Fitting a nanobody to a bacterial isomerase

How does a binder grip a surface where greasy side chains sit among charged ones? It has to cover the nonpolar parts while leaving the charges with partners or access to water. That is the problem posed by a patch of helix and strand on bacterial (4S)-4-hydroxy-5-phosphonooxypentane-2,3-dione isomerase.

The target: MYAVTVRFEINPETADAFLDLMRQNARASVRDEPGCHQFDVCTDADRPGEVFLYEIYDDRAAFEAHLTTAHFISFEAASAPFVSDKQVQCFARVDQ

The starting nanobody: QVQLQESGGGLVQAGGSLRLSCAASGSTFSIVIIGWYRQAPGKQRELVAHSYEDGKIEYADSVKGRFTISRDNAKNTVYLQMNSLKPEDTAVYYCNAIVFDENGGYDRYWGQGTQVTVSS

Here is the predicted structure of the unmutated complex.
Amino acid sequence: MYAVTVRFEINPETADAFLDLMRQNARASVRDEPGCHQFDVCTDADRPGEVFLYEIYDDRAAFEAHLTTAHFISFEAASAPFVSDKQVQCFARVDQ
Amino acid sequence: QVQLQESGGGLVQAGGSLRLSCAASGSTFSIVIIGWYRQAPGKQRELVAHSYEDGKIEYADSVKGRFTISRDNAKNTVYLQMNSLKPEDTAVYYCNAIVFDENGGYDRYWGQGTQVTVSS
Repeated sequence: MYAVTVRFEINPETADAFLDLMRQNARASVRDEPGCHQFDVCTDADRPGEVFLYEIYDDRAAFEAHLTTAHFISFEAASAPFVSDKQVQCFARVDQ
Repeated sequence: QVQLQESGGGLVQAGGSLRLSCAASGSTFSIVIIGWYRQAPGKQRELVAHSYEDGKIEYADSVKGRFTISRDNAKNTVYLQMNSLKPEDTAVYYCNAIVFDENGGYDRYWGQGTQVTVSS
């Protein structure tokens, strides 16, 4: 298993629009990508400008395939105006 | 950091050929995916071709059999040979690179684009 974490800083006043785009991307990833097993979108009401993703893929090649999908590229383009910071971290080992 | 510079665009008649080049500079050893997208006026940017570091190649259905992507790793350059061009291939063509960084993340880089115009 290959894990990817993403931390977003977004404008709290437009968070609902961002989360709508993110949920569409998360749903498409699990539905349409055989190598994507989990795509969690995490939020906290006390921190409305923060969104955390926890994503599980078969391997690095499956994550690379995710980066080339039409739904992800559409998400990146549509969501860019809402994001002030994005931090991505990948983990080659997942103990479950 | 990676910088991408496209060249080779221009005006060509339908049925003609063009070869696009994308020269990569900077931290190019980290590039895992490099390729081409295109955007026609009033349309969304769409995939044309990708080349993966493991040698895998992916084409959009609309260009299969007409376009060929190739890499010259010694020159850090990717090429798009475009044959049998059609008016619907008219677009700005963008080089795109995906780099994995040493912290386990990734970054995406775009070139400035090169115009391809196919006249009927």

None of these binders has been made or tested, and every structure and outcome is computed. Residues are numbered sequentially along each chain, not by an antibody scheme. All mutations are in the binder, and each mutant is built on and compared with the best design so far, called the baseline.

1. Problem: What do I98L and N103Y, both in the CDR3 loop, do to complex formation? Solution: Complex formation is predicted to be favoured. Asn103 only grazed the target's Gln89, whereas Tyr103 makes a backbone-to-backbone hydrogen bond with its Cys90. The binder's Gly104 also gains a backbone bond to the target's Arg60. Leu98 makes less contact with the target's Leu67 than isoleucine did. Anchoring the loop may explain the gain, though neither mutation is isolated. Both enter the baseline.

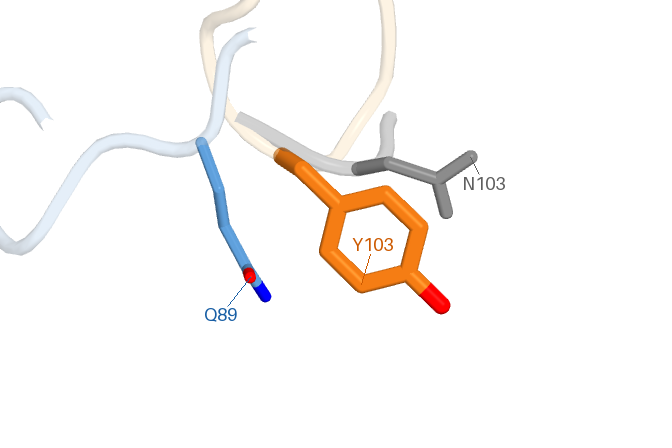
N103Y near the target's Gln89, with the old side chain gray, the new one orange and target residues blue. Each close-up shows one of several predicted models, with close polar atoms joined by dashes; the text counts only contacts that most of the models share.

2. Problem: How do Y52F in CDR2 and Y103G affect the bound state? Solution: The modelled bound state is strongly destabilised. Residue 52 brushes the target's Glu64 either way, but Gly103 loses the bond to Cys90, and the bond from Gly104 to Arg60 goes too. A second consecutive glycine may leave the loop too flexible. The baseline stays.

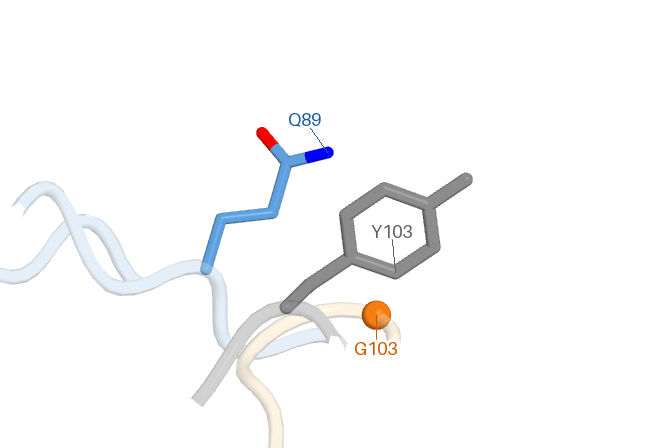
Y103G beside the target's Gln89.

3. Problem: Do Y52L and G104Y loosen the binder's hold? Solution: Yes, the predicted hold is much weaker. No reliable pose emerges, so there are no new contacts to read. A bulky ring may not fit where Gly104 approached the target's Arg60, but Y52L could also contribute. Neither is kept.

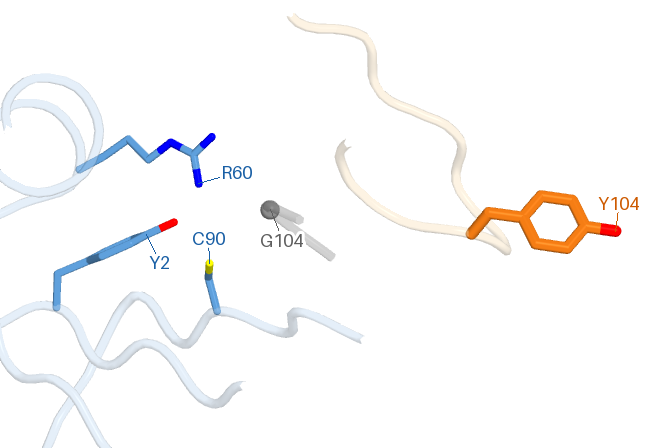
G104Y laid onto the earlier design's pose, with the target's Tyr2, Arg60 and Cys90.

4. Problem: Do Y52T and K56R, both in CDR2, raise, lower or preserve binding? Solution: They raise predicted binding. Thr52 gives up tyrosine's faint contact with the target's Glu64, while Arg56 just reaches that residue, which lysine did not steadily do. In the binder's framework, Leu47 gains packing against the target's Thr68 as His50 loses it. Arginine near an acid is plausibly helpful, but these light contacts do not settle the cause. Both mutations join the baseline.

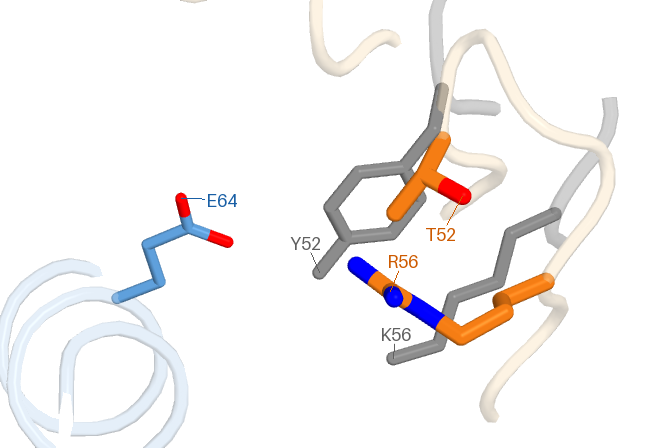
K56R and Y52T with the target's Glu64.

5. Problem: Are F100Y and Y106I, in CDR3, likely to make the binder stickier? Solution: No, it is predicted to be far less sticky. Tyr106 lay against the target's Phe63, Leu67 and Phe72 and hydrogen-bonded to its Glu76 and Lys86. Ile106 keeps some greasy contact but cannot make those bonds. Residue 100 moves from the target's Glu64 to Arg60, and Tyr103 loses its bond to Cys90. The missing hydroxyl at 106 is one suspect, and the pair is dropped.

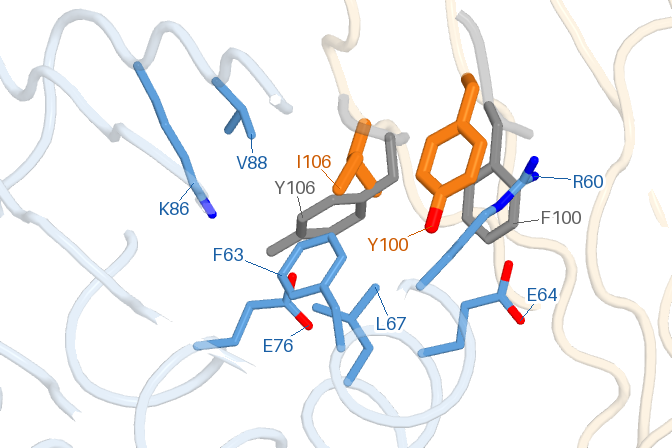
Y106I and F100Y among the target's Arg60, Phe63, Glu64, Leu67, Glu76, Lys86 and Val88.

6. Problem: What would you predict for complex formation with E102S, in CDR3? Solution: It is predicted to be strongly disfavoured. Neither glutamate nor serine makes lasting target contact, so direct contacts do not explain this. The bond from the binder's Gly104 to Arg60 disappears, hinting at an effect on loop shape. Glu102 stays.

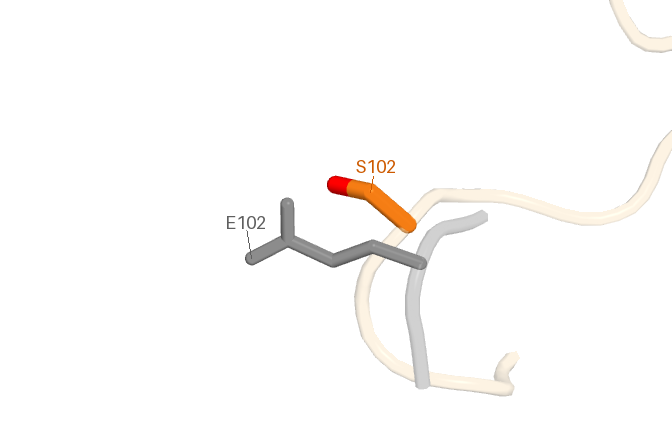
E102S, with no target residue close enough to draw.

7. Problem: How would you characterise the impact of F29S, in CDR1, on the bound state? Solution: The computed bound state is essentially unaltered. Neither side chain engages the target, and extra packing by the binder's Ile33 and Phe100 brings no clear benefit. The baseline keeps Phe29.

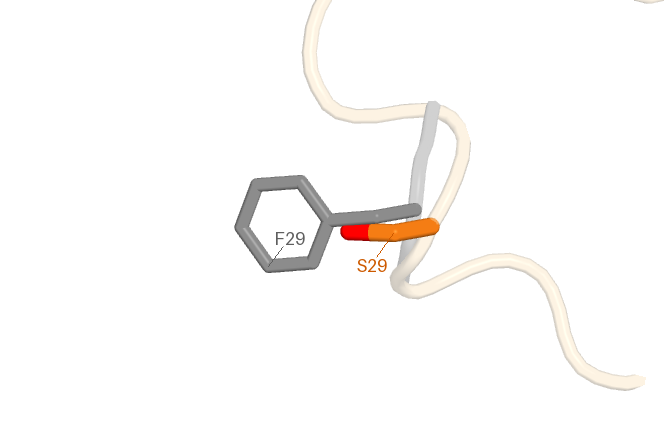
F29S, with no target residue in drawing range.

8. Problem: Does E53L, in CDR2, weaken the hold? Solution: No, the predicted hold is about the same. Glu53 sat near the like-charged Glu64 of the target in the starting design, but has no steady contact in this baseline, and neither does leucine. There may be little repulsion left to relieve. The mutation is not adopted.

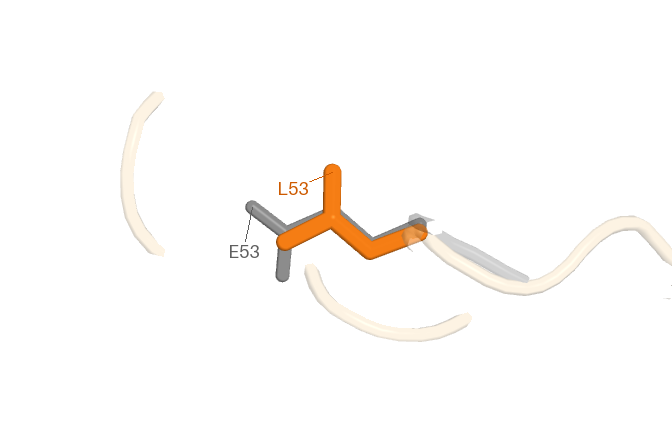
E53L, with no target residue near enough to show.

9. Problem: Which way do Y103E and G104A move binding? Solution: They sharply lower predicted binding. Tyr103 had packed against the target's Gln89 and bonded to Cys90, while Gly104 bonded to Arg60. Neither replacement keeps a steady contact, and the binder shifts its pose. The loop seems to lose its anchor, though the blame cannot be divided. The baseline stands.

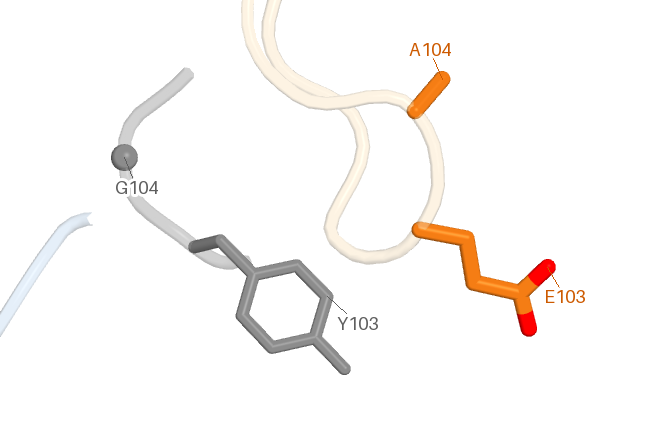
G104A and Y103E, with the old binder laid onto the new pose and no target residue close enough to draw.

10. Problem: Is F100W likely to make the binder stickier? Solution: No, it is expected to be much less sticky. Phenylalanine rested on the target's Glu64, while tryptophan also covers Arg60, Phe63 and Leu67. However, the binder's framework residues Gln44, Arg45 and Leu47 lose their packing on the target's Ala70, Ile73 and Thr68, respectively. The larger ring may gain local contact by levering the framework away. Phe100 remains.

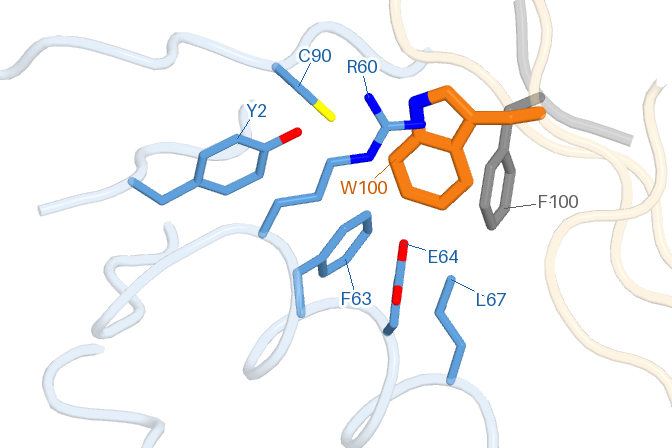
F100W with the target's Tyr2, Arg60, Phe63, Glu64, Leu67 and Cys90.

11. Problem: What happens to complex formation with I33L, in CDR1, and Y103R? Solution: The prediction turns heavily against it. Leu33 sits more fully on the target's Glu64 than isoleucine did, but Arg103 only skims Val88 and Gln89. The loop's backbone bonds to Cys90 and Arg60 both vanish, which probably outweighs the added packing. Neither mutation is retained.

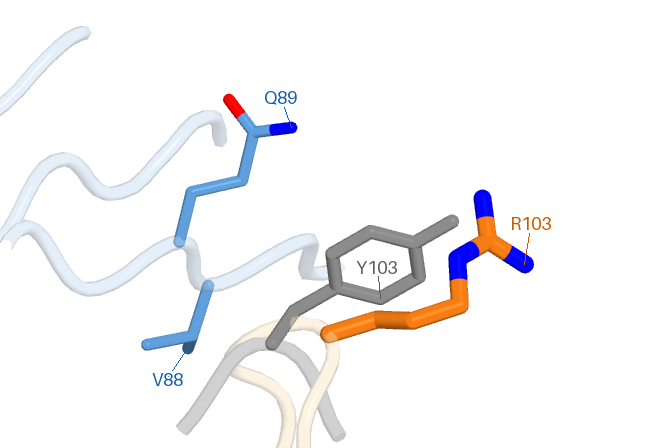
Y103R near the target's Val88 and Gln89.

12. Problem: What does Y103R alone do to the bound state? Solution: It greatly destabilises the modelled bound state. Tyrosine's packing on the target's Gln89 again gives way to glancing contact, and the same backbone bonds are lost. Y103R is thus enough for a large setback without I33L, perhaps because a flexible, charged chain seats the loop poorly. Tyr103 stays.

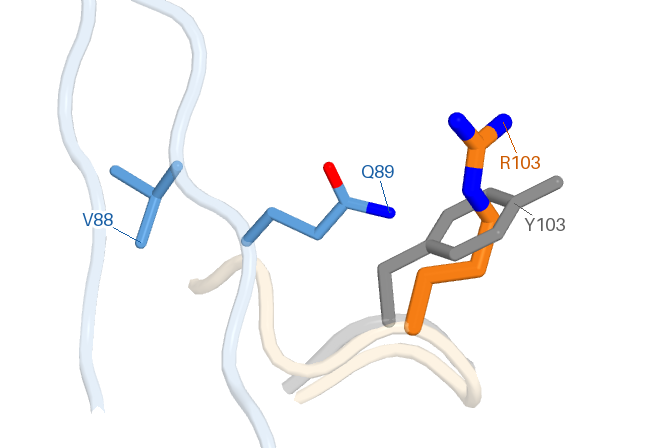
Y103R as a single mutation, with the target's Val88 and Gln89.

13. Problem: Does Y103S reduce the binder's hold? Solution: Yes, the predicted hold is reduced, though less severely than with arginine. Serine preserves the backbone bond to the target's Cys90, which may soften the loss. Packing on Gln89 and the bond from Gly104 to Arg60 still disappear, suggesting that the ring helps position the loop. The baseline is unchanged.

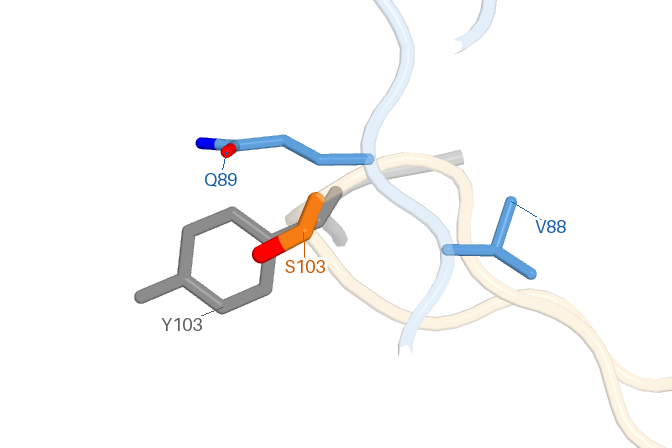
Y103S beside the target's Val88 and Gln89.

14. Problem: Do G104R and Y106F raise, lower or preserve binding? Solution: They lower predicted binding considerably. Arg104 loses glycine's bond to the target's Arg60, a residue it might also repel. Phe106 packs broadly, from the target's Arg60 to Cys90, but has no hydroxyl for Glu76 and Lys86. The pose shifts and framework contacts are lost. Either mutation could be responsible, and both are discarded.

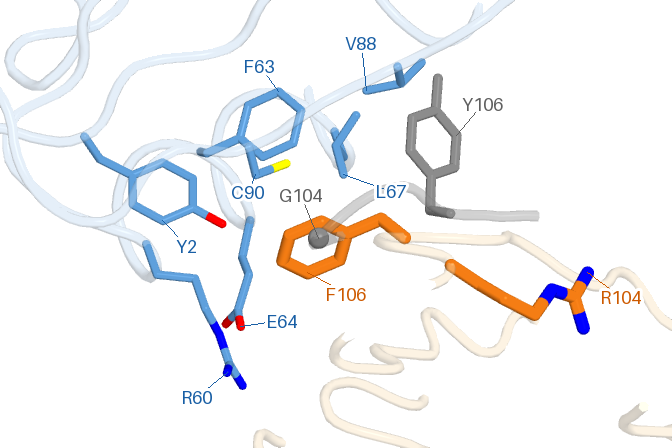
Y106F and G104R with the target's Tyr2, Arg60, Phe63, Glu64, Leu67, Val88 and Cys90.

15. Problem: Will H50A, in CDR2, and Y106W make the binder stickier? Solution: No, it is predicted to be far less sticky. Ala50 loses histidine's light touch on the target's Thr68. Trp106 still covers Phe63 and Leu67 but trades Phe72 for Val88 and makes neither of tyrosine's hydrogen bonds. This again suggests that greasy bulk cannot replace the hydroxyl, although H50A may contribute. Neither carries forward.

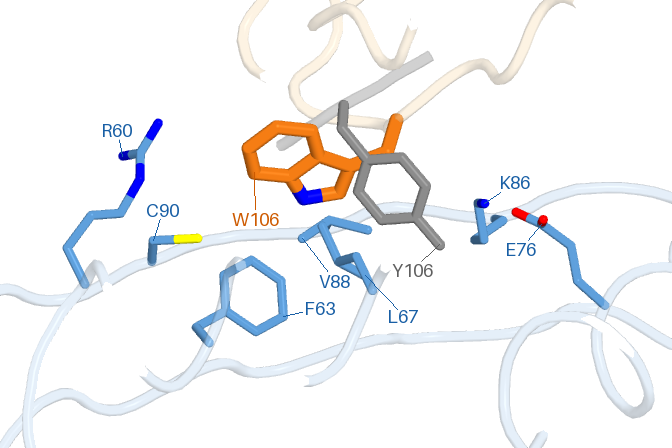
Y106W among the target's Arg60, Phe63, Leu67, Glu76, Lys86, Val88 and Cys90.

16. Problem: What is the effect of V32A, in CDR1, on complex formation? Solution: Complex formation is predicted to be favoured. Neither valine nor alanine touches the target consistently, so the contacts leave this gain unexplained. Ala32 enters the baseline.

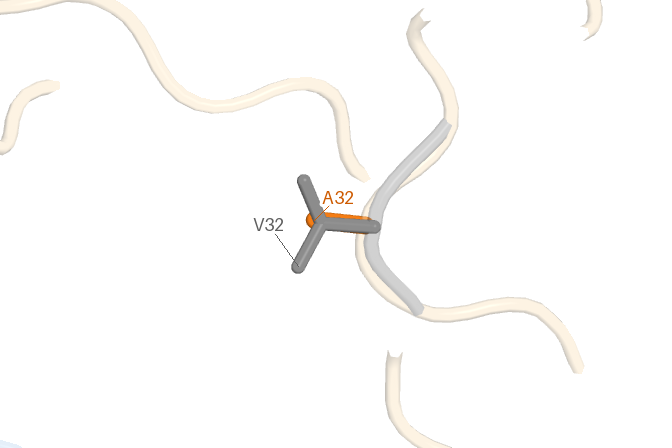
V32A, with no target residue close enough to appear.

The best design overall carries V32A, Y52T, K56R, I98L and N103Y. It has a confidently modelled interface and is predicted to bind far better than the starting nanobody.

Its sequence: QVQLQESGGGLVQAGGSLRLSCAASGSTFSIAIIGWYRQAPGKQRELVAHSTEDGRIEYADSVKGRFTISRDNAKNTVYLQMNSLKPEDTAVYYCNALVFDEYGGYDRYWGQGTQVTVSS

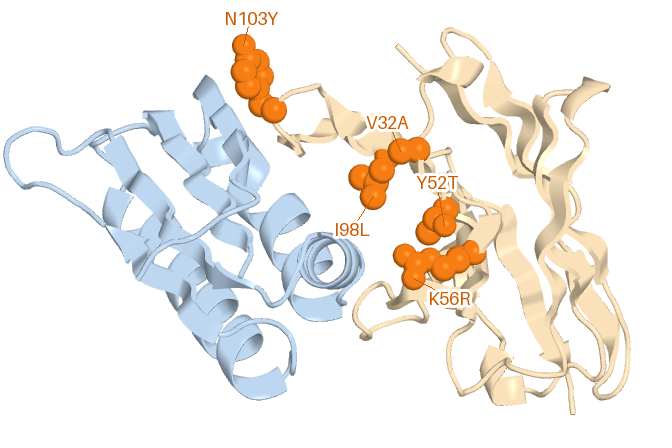
The whole final complex, with the target pale blue, the binder pale orange and side chains that differ from the start as orange spheres.

So what does this target want? The predictions favour a CDR3 with tyrosine at 103, packing on the target's Gln89 and bonding through its backbone to Cys90, followed by glycine at 104 to bond with Arg60. At 106 they favour another tyrosine, whose ring covers Phe63, Leu67 and Phe72 while its hydroxyl serves Glu76 and Lys86. The case for Gly104 and Tyr106 rests on paired mutations, so it is less direct.

Around this core, the binder's Leu98 meets Leu67, Ile33 and Phe100 rest on Glu64, and Arg108 forms a salt bridge with Glu76. The framework's Tyr37, Gln44, Arg45, Leu47 and Trp110 cover the target's helical stretch from Thr68 to Ser74. Alanine at 32 and the Thr52 and Arg56 pair are also favoured, for less evident reasons.

The predictions argue against enlarging Phe100 to tryptophan, putting small or charged residues at 103, adding a side chain at 104, or swapping Glu102 for serine despite its lack of contact. Above all, they disfavour extra greasy contact that comes at the expense of the loop's hydrogen bonds or the framework's seating.